An arginine on a strand of the IrrE N-terminal-like domain-containing protein marks the site studied here, which also holds a second arginine, several lysines, a valine and an isoleucine. The binder is an antibody Fv. Any effect on binding described below is a computer's prediction, as is every structure, and none is measured.

Target: MNTSSYKPRQITIGGQKYRIVYKKDLDDFGNLDVDKKIITIRENLNNKDRLDTLLHEAFHACLALSGLSYLIDDENKEEALVRAFDSLLLPVIKRELRKPYF

Starting binder: VH: QVQLVQSGAEVKKPGASVKVSCKASGYTFTDYFMHWVRQAPGQGLEWMGEIFPGTGTTNYNEKFNTRVTMTRDTSTSTVYMELSSLRSEDTAVYYCVLDYSESYYSALAYWGQGTTVTVSS VL: DIQLTQSPSFLSASVGDRVTITCSASTSVEYLEWYQQKPGKAPKLLIYTVSNLQSGVPSRFSGSGSGTEFTLTISSLQPEDFATYYCHQDSSNSLTFGQGTKLEIK

Modelled complex:
Amino acid sequence: MNTSSYKPRQITIGGQKYRIVYKKDLDDFGNLDVDKKIITIRENLNNKDRLDTLLHEAFHACLALSGLSYLIDDENKEEALVRAFDSLLLPVIKRELRKPYF
Amino acid sequence: QVQLVQSGAEVKKPGASVKVSCKASGYTFTDYFMHWVRQAPGQGLEWMGEIFPGTGTTNYNEKFNTRVTMTRDTSTSTVYMELSSLRSEDTAVYYCVLDYSESYYSALAYWGQGTTVTVSS
Amino acid sequence: DIQLTQSPSFLSASVGDRVTITCSASTSVEYLEWYQQKPGKAPKLLIYTVSNLQSGVPSRFSGSGSGTEFTLTISSLQPEDFATYYCHQDSSNSLTFGQGTKLEIK
Repeated sequence: MNTSSYKPRQITIGGQKYRIVYKKDLDDFGNLDVDKKIITIRENLNNKDRLDTLLHEAFHACLALSGLSYLIDDENKEEALVRAFDSLLLPVIKRELRKPYF
Repeated sequence: QVQLVQSGAEVKKPGASVKVSCKASGYTFTDYFMHWVRQAPGQGLEWMGEIFPGTGTTNYNEKFNTRVTMTRDTSTSTVYMELSSLRSEDTAVYYCVLDYSESYYSALAYWGQGTTVTVSS
Repeated sequence: DIQLTQSPSFLSASVGDRVTITCSASTSVEYLEWYQQKPGKAPKLLIYTVSNLQSGVPSRFSGSGSGTEFTLTISSLQPEDFATYYCHQDSSNSLTFGQGTKLEIK
């Protein structure tokens, strides 16, 4: 299928600008530097994996901005929570956004 | 004391290429985007694109995408902008611009002195 | 692409005047900045994130607005304020500048 490349340069989360950078030799699909507000994404992802990775890191940013990352204070627990959003909530959101609503 | 020092003025003929350098100092070079902005005589400001020196990530204005290449050399803290297939409309002052803020609200706060590129037949 | 249109393109005013320049965006923008440029010089950042003064910028400058309509105000014009002013937006896809407003001494 011929689609436009999805490769954003930044995203706004909670009124804050997060810059997006792409790196060839990244071990994971992506990561978030909370202090610098930089999301790094592996460069050679297809559009779907790039979007899913961006939303994954955006959920981490939401937890940081709300203070919940501090309360969780455990990388493995936080990752489990974010993966729950990825696998359970995000598919619901994507399906419902295809429908008209009021 | 952020400082951006650009290479000197250039005179080119149509169809040639130009490569402008911008040497940065006074901050962590690899942590911030560098932009290129140009201004034709008597005209406004035009964003050409950006590069992140830490990874080499580039984003170009679609108007220039086929003709512009931005690179960097982290060992000399220098970014480069190369514009090919020059036309008379490319006559302008070219600025490197640091996307930087101490308060985490980044903005185009530091500008190089500008490099005049003249394209004449 | 988000188009920024400044109004007016030219403005003639006297020292001490209150000056207002507007910037209209073709769609909603999140980050709008104002720049001052004097002949032969690089632009200088005045206002970032709509209404925040950059360090070293006099308090007579102020910014306001939201959505698609933004305003730069100089409360009491000084001789050093005669320049060209640009608005600038930063979005997920591109950066654009307004066409500029030249402020001249009457």

Binder residues carry HC (heavy chain) or LC (light chain), and numbering is sequential along each chain. At the start, HC F33 lies against that first arginine, target R19, and against target V21. HC D31, HC E50, HC D99 and LC D90 form salt bridges with the site. Each step alters the best design so far, the incumbent, and is judged against it.

## Step 1: HC Y104F

Q: Does HC Y104F weaken binding?

A: No, predicted binding looks unaffected. This CDR-H3 tyrosine only grazes target K37, and phenylalanine makes no lasting contact, so the hydroxyl seems to matter little. The starting design stays.

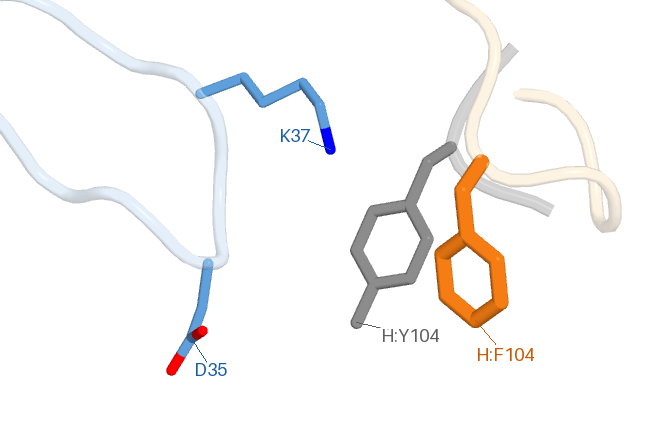
HC Y104F near target D35 and K37, with the old side chain gray, the new one orange and target residues blue. Dashes in these pictures mark polar contacts in a single prediction; only those that persist from model to model count as bonds in the text.

## Step 2: HC Y104D

Q: Is HC Y104D harmful or helpful?

A: Helpful, the prediction says. Aspartate brushes target Q16 as well as K37, too lightly to explain the gain, though a negative charge may suit so basic a site. The change is carried forward.

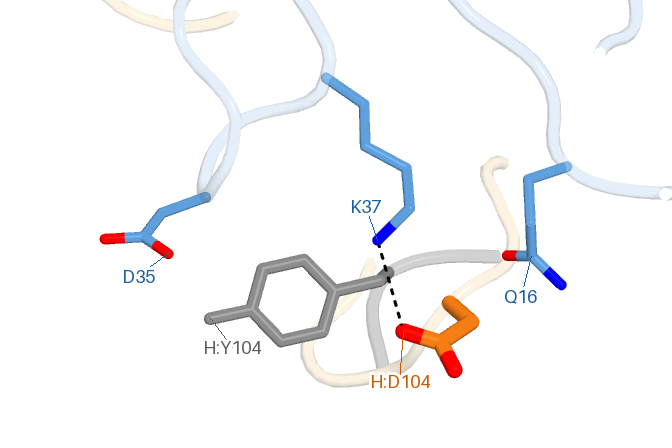
HC Y104D near target Q16, D35 and K37.

## Step 3: HC S106N

Q: Is it correct to say that HC S106N outperforms the incumbent?

A: Incorrect; it is predicted to underperform and is dropped. The CDR-H3 serine hydrogen-bonds to target K17, which asparagine merely skims. HC Y105 gains contact with that lysine while LC Y31 loses it, suggesting that the larger side chain unsettles its neighbours.

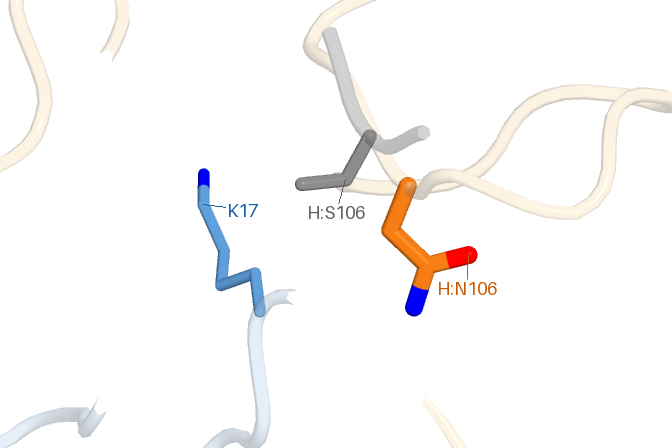
HC S106N beside target K17.

## Step 4: HC F33V

Q: How does HC F33V affect recognition of the target?

A: Predicted recognition suffers greatly. The CDR-H1 ring rests against target R19 and V21, and with valine the binder cannot be placed reliably. Valine is hydrophobic too, but probably too short to cover that surface. The incumbent stands.

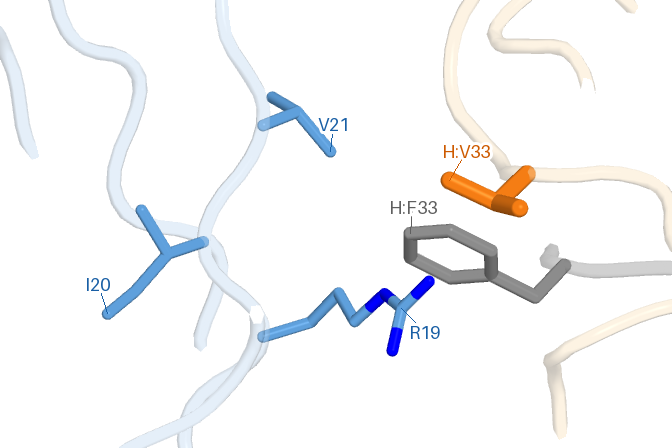
HC F33V with target R19, I20 and V21.

## Step 5: HC F33K

Q: Would HC F33K be a gain or a loss for binding?

A: A large predicted loss, with no trustworthy bound arrangement. Lysine removes the ring and would bring a positive charge toward target R19, which likely repels it. Phenylalanine stays.

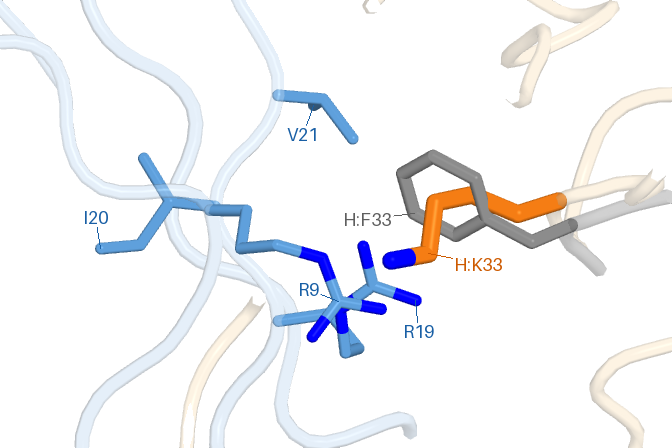
HC F33K laid onto the earlier design's pose, with target R9, R19 and V21.

## Step 6: HC F33Y

Q: Does HC F33Y weaken binding?

A: Yes, it is predicted to. Tyrosine keeps the contacts with target R19 and V21 and adds a hydrogen bond to the backbone of target I20. However, HC E50 loses its salt bridge to target R19, so accommodating the hydroxyl may cost more than it earns. The change is discarded.

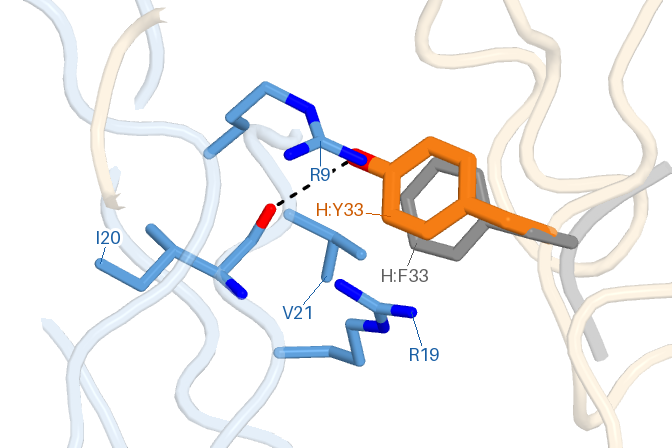
HC F33Y among target R9, R19, I20 and V21.

## Step 7: LC S92N

Q: Is LC S92N harmful or helpful?

A: Harmful, as computed, so it is not kept. In CDR-L3, faint contacts with target R9 and Q10 become equally faint ones with target K7, P8 and R9. The cost may lie elsewhere: although LC D90 gains interactions, HC T55 loses its hold on target Y22 and K23, and LC E30 its hydrogen bond to target T12.

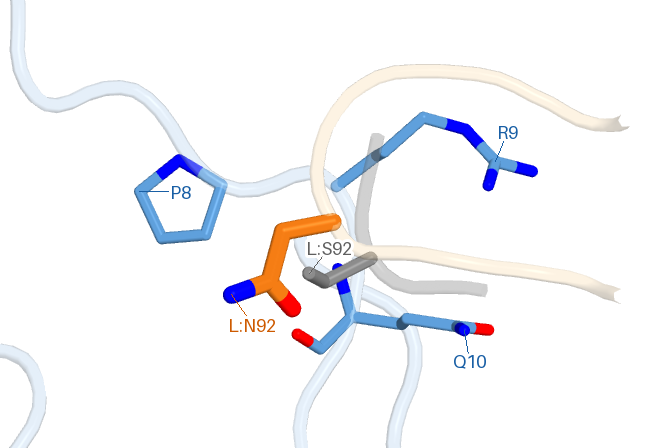
LC S92N beside target P8, R9 and Q10.

## Step 8: HC F33Q

Q: Is it correct that HC F33Q binds better than the incumbent?

A: Incorrect; it is predicted to do far worse, and its placement is uncertain. Flexible, polar glutamine presumably cannot replace a flat ring against target R19 and V21. The incumbent remains.

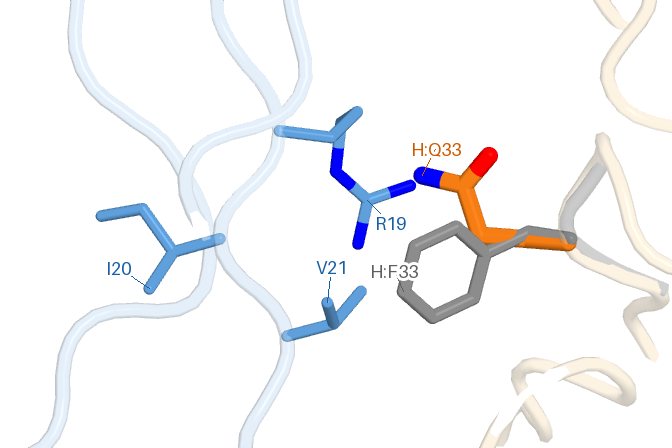
HC F33Q laid onto the earlier design's pose, with target R19, I20 and V21.

## Step 9: HC E50Q

Q: Could you help me understand what HC E50Q does to recognition?

A: Modelled recognition suffers badly, and no dependable complex emerges. This CDR-H2 glutamate forms salt bridges with both target R9 and R19. Glutamine has nearly the same shape but is neutral, which points to charge as the essential feature. Glutamate stays.

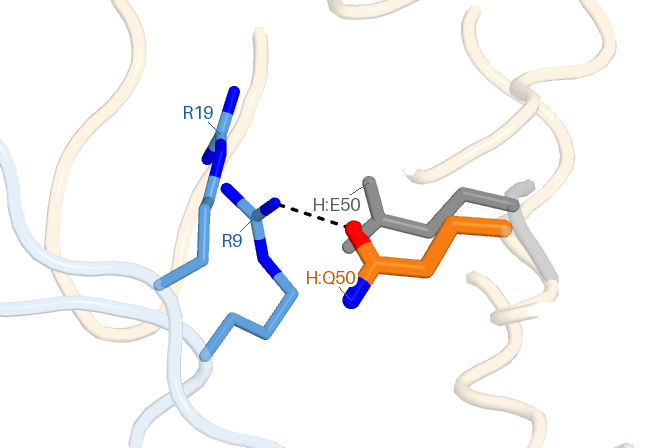
HC E50Q with target R9 and R19.

## Step 10: HC T57G/LC L95I

Q: Would HC T57G/LC L95I be a gain or a loss?

A: A predicted gain, and both changes enter the incumbent. In CDR-H2, HC T57 leans on target V21 and hydrogen-bonds to the backbone of target Y22, whereas glycine only skims that strand. In CDR-L3, LC position 95 grazes target R9 before and after.

The binder also shifts. HC T58 forms a backbone-to-backbone hydrogen bond with target Y22, HC F33 reaches target I38, and framework HC W47 meets target R9, while some packing on target V21 and K36 is lost. Glycine may let the backbones approach, but neither change is tested alone, so neither can take the credit.

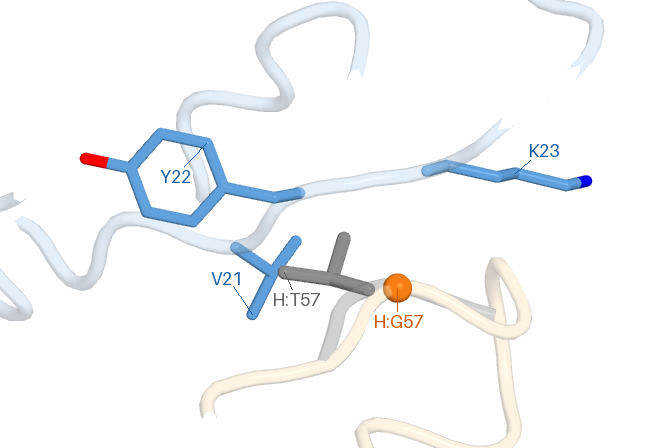
HC T57G near target V21, Y22 and K23, with the old binder laid onto the new pose.

## Step 11: HC F33Y/LC D90E

Q: Does HC F33Y/LC D90E weaken binding?

A: Yes, severely in the prediction, which finds no reliable pose. In the incumbent, HC F33 covers target R19, V21 and I38, while LC D90 in CDR-L3 forms a salt bridge with target R9 and a backbone hydrogen bond to target Q10. Tyrosine already hurts in step 6, and the longer acid may add strain, but their shares are unknown. Both are dropped.

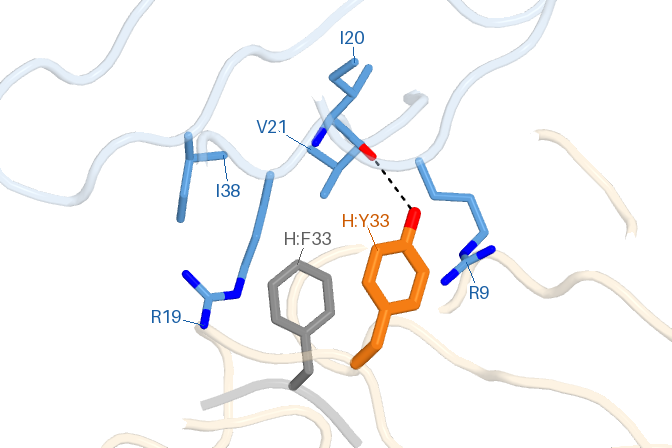
HC F33Y with target R9, R19, V21 and I38.

## Step 12: HC F33D

Q: Is HC F33D harmful or helpful?

A: Very harmful, by prediction. Aspartate does form a salt bridge with target R19, but gives up the ring's packing against target R19, V21 and I38. Matching the charge apparently cannot repay that loss, and the incumbent holds.

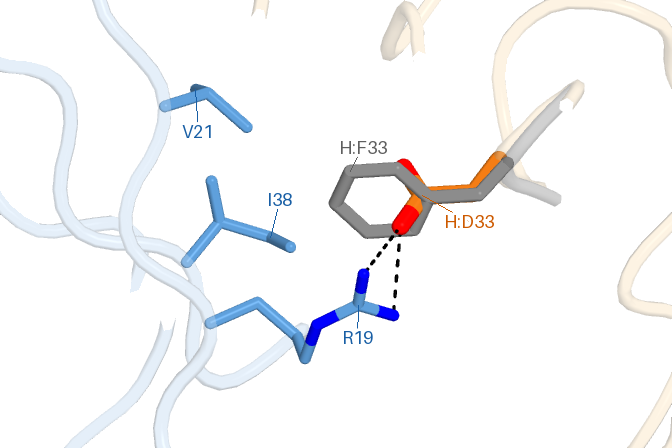
HC F33D facing target R19, V21 and I38.

## Step 13: HC T55V

Q: Is it correct to say that HC T55V outperforms the incumbent?

A: Correct; it is predicted to bind better and becomes the incumbent. This CDR-H2 position makes a backbone hydrogen bond to target K23 either way, so the contacts do not explain the gain. Swapping a hydroxyl for a methyl may make water easier to shed.

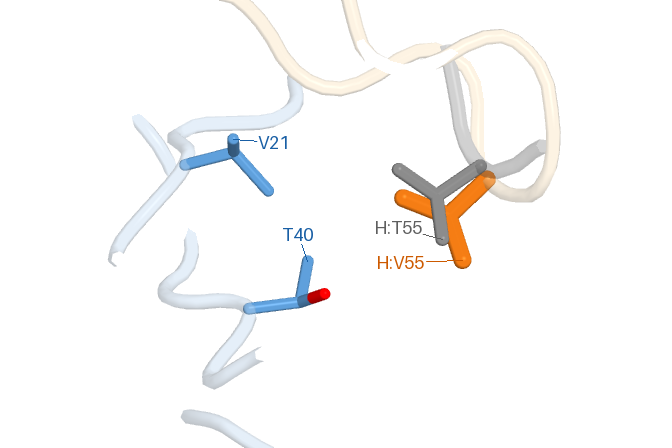
HC T55V near target V21 and T40.

## Step 14: HC G57K

Q: What does HC G57K do to recognition?

A: Computed recognition suffers greatly, leaving the binding pose unresolved. Glycine sits lightly beside target V21, Y22 and K23. A long, positive side chain may crowd that strand or repel its lysine. Glycine stays.

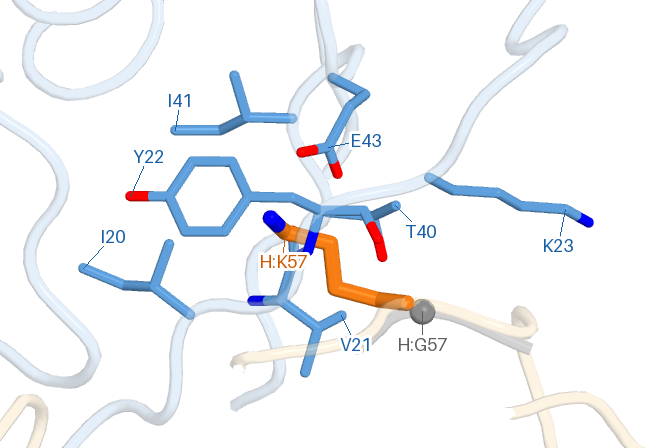
HC G57K laid onto the earlier design's pose, with target residues including V21, Y22, K23 and E43.

## Step 15: HC S106A

Q: Would HC S106A be a gain or a loss?

A: Neither, as predicted, so the incumbent is unchanged. By now the serine has no hydrogen bond to target K17 and only brushes target R19, while alanine just reaches target K17. There seems to be little for the smaller residue to lose.

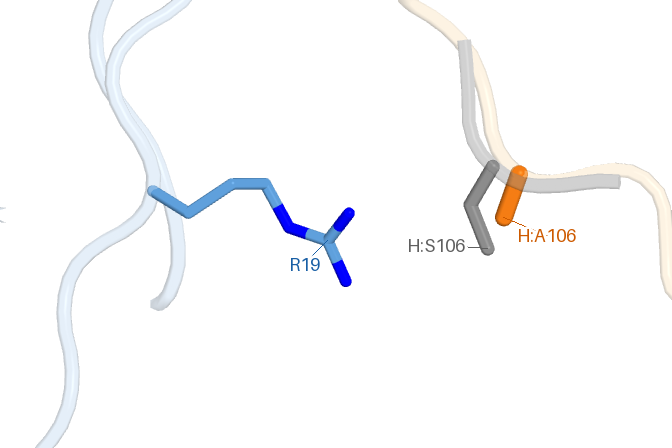
HC S106A near target R19.

## The resulting design

The best design carries HC T55V/T57G/Y104D and LC L95I. It is predicted to bind far better than the start, with a confidently modelled interface.

Final binder: VH: QVQLVQSGAEVKKPGASVKVSCKASGYTFTDYFMHWVRQAPGQGLEWMGEIFPGVGGTNYNEKFNTRVTMTRDTSTSTVYMELSSLRSEDTAVYYCVLDYSESDYSALAYWGQGTTVTVSS VL: DIQLTQSPSFLSASVGDRVTITCSASTSVEYLEWYQQKPGKAPKLLIYTVSNLQSGVPSRFSGSGSGTEFTLTISSLQPEDFATYYCHQDSSNSITFGQGTKLEIK

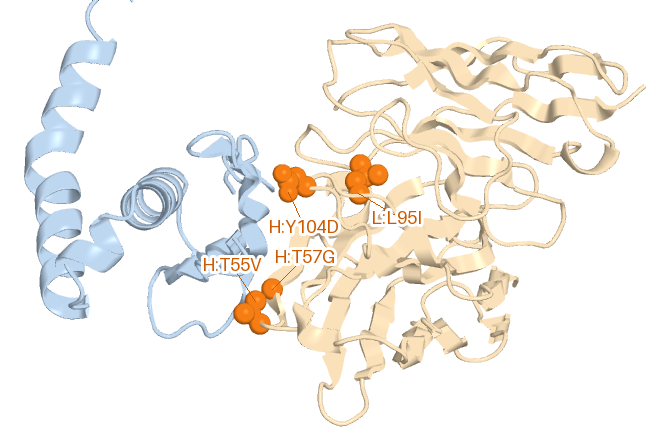
The whole final complex, with the target pale blue, the binder pale orange and side chains that differ from the start as orange spheres.

The predictions favor acids facing the target's basic residues. HC E50 pairs with target R9 and R19, supported by HC D99, LC D90 and HC D31 at target R19, R9 and K36 respectively. They also favor phenylalanine at HC 33, spread over target R19, V21 and I38.

Along the target strand, they favor a CDR-H2 that binds through backbone hydrogen bonds, with valine at HC 55 and glycine at HC 57, the latter introduced together with LC I95. At the edge, aspartate at HC 104 is preferred to either aromatic tried.

They argue against neutralising HC E50, putting lysine at HC 57, or enlarging HC S106 or LC S92 to asparagine. Above all, they discourage trading the HC F33 ring for a smaller, more polar or charged side chain, even one that adds a hydrogen bond or salt bridge.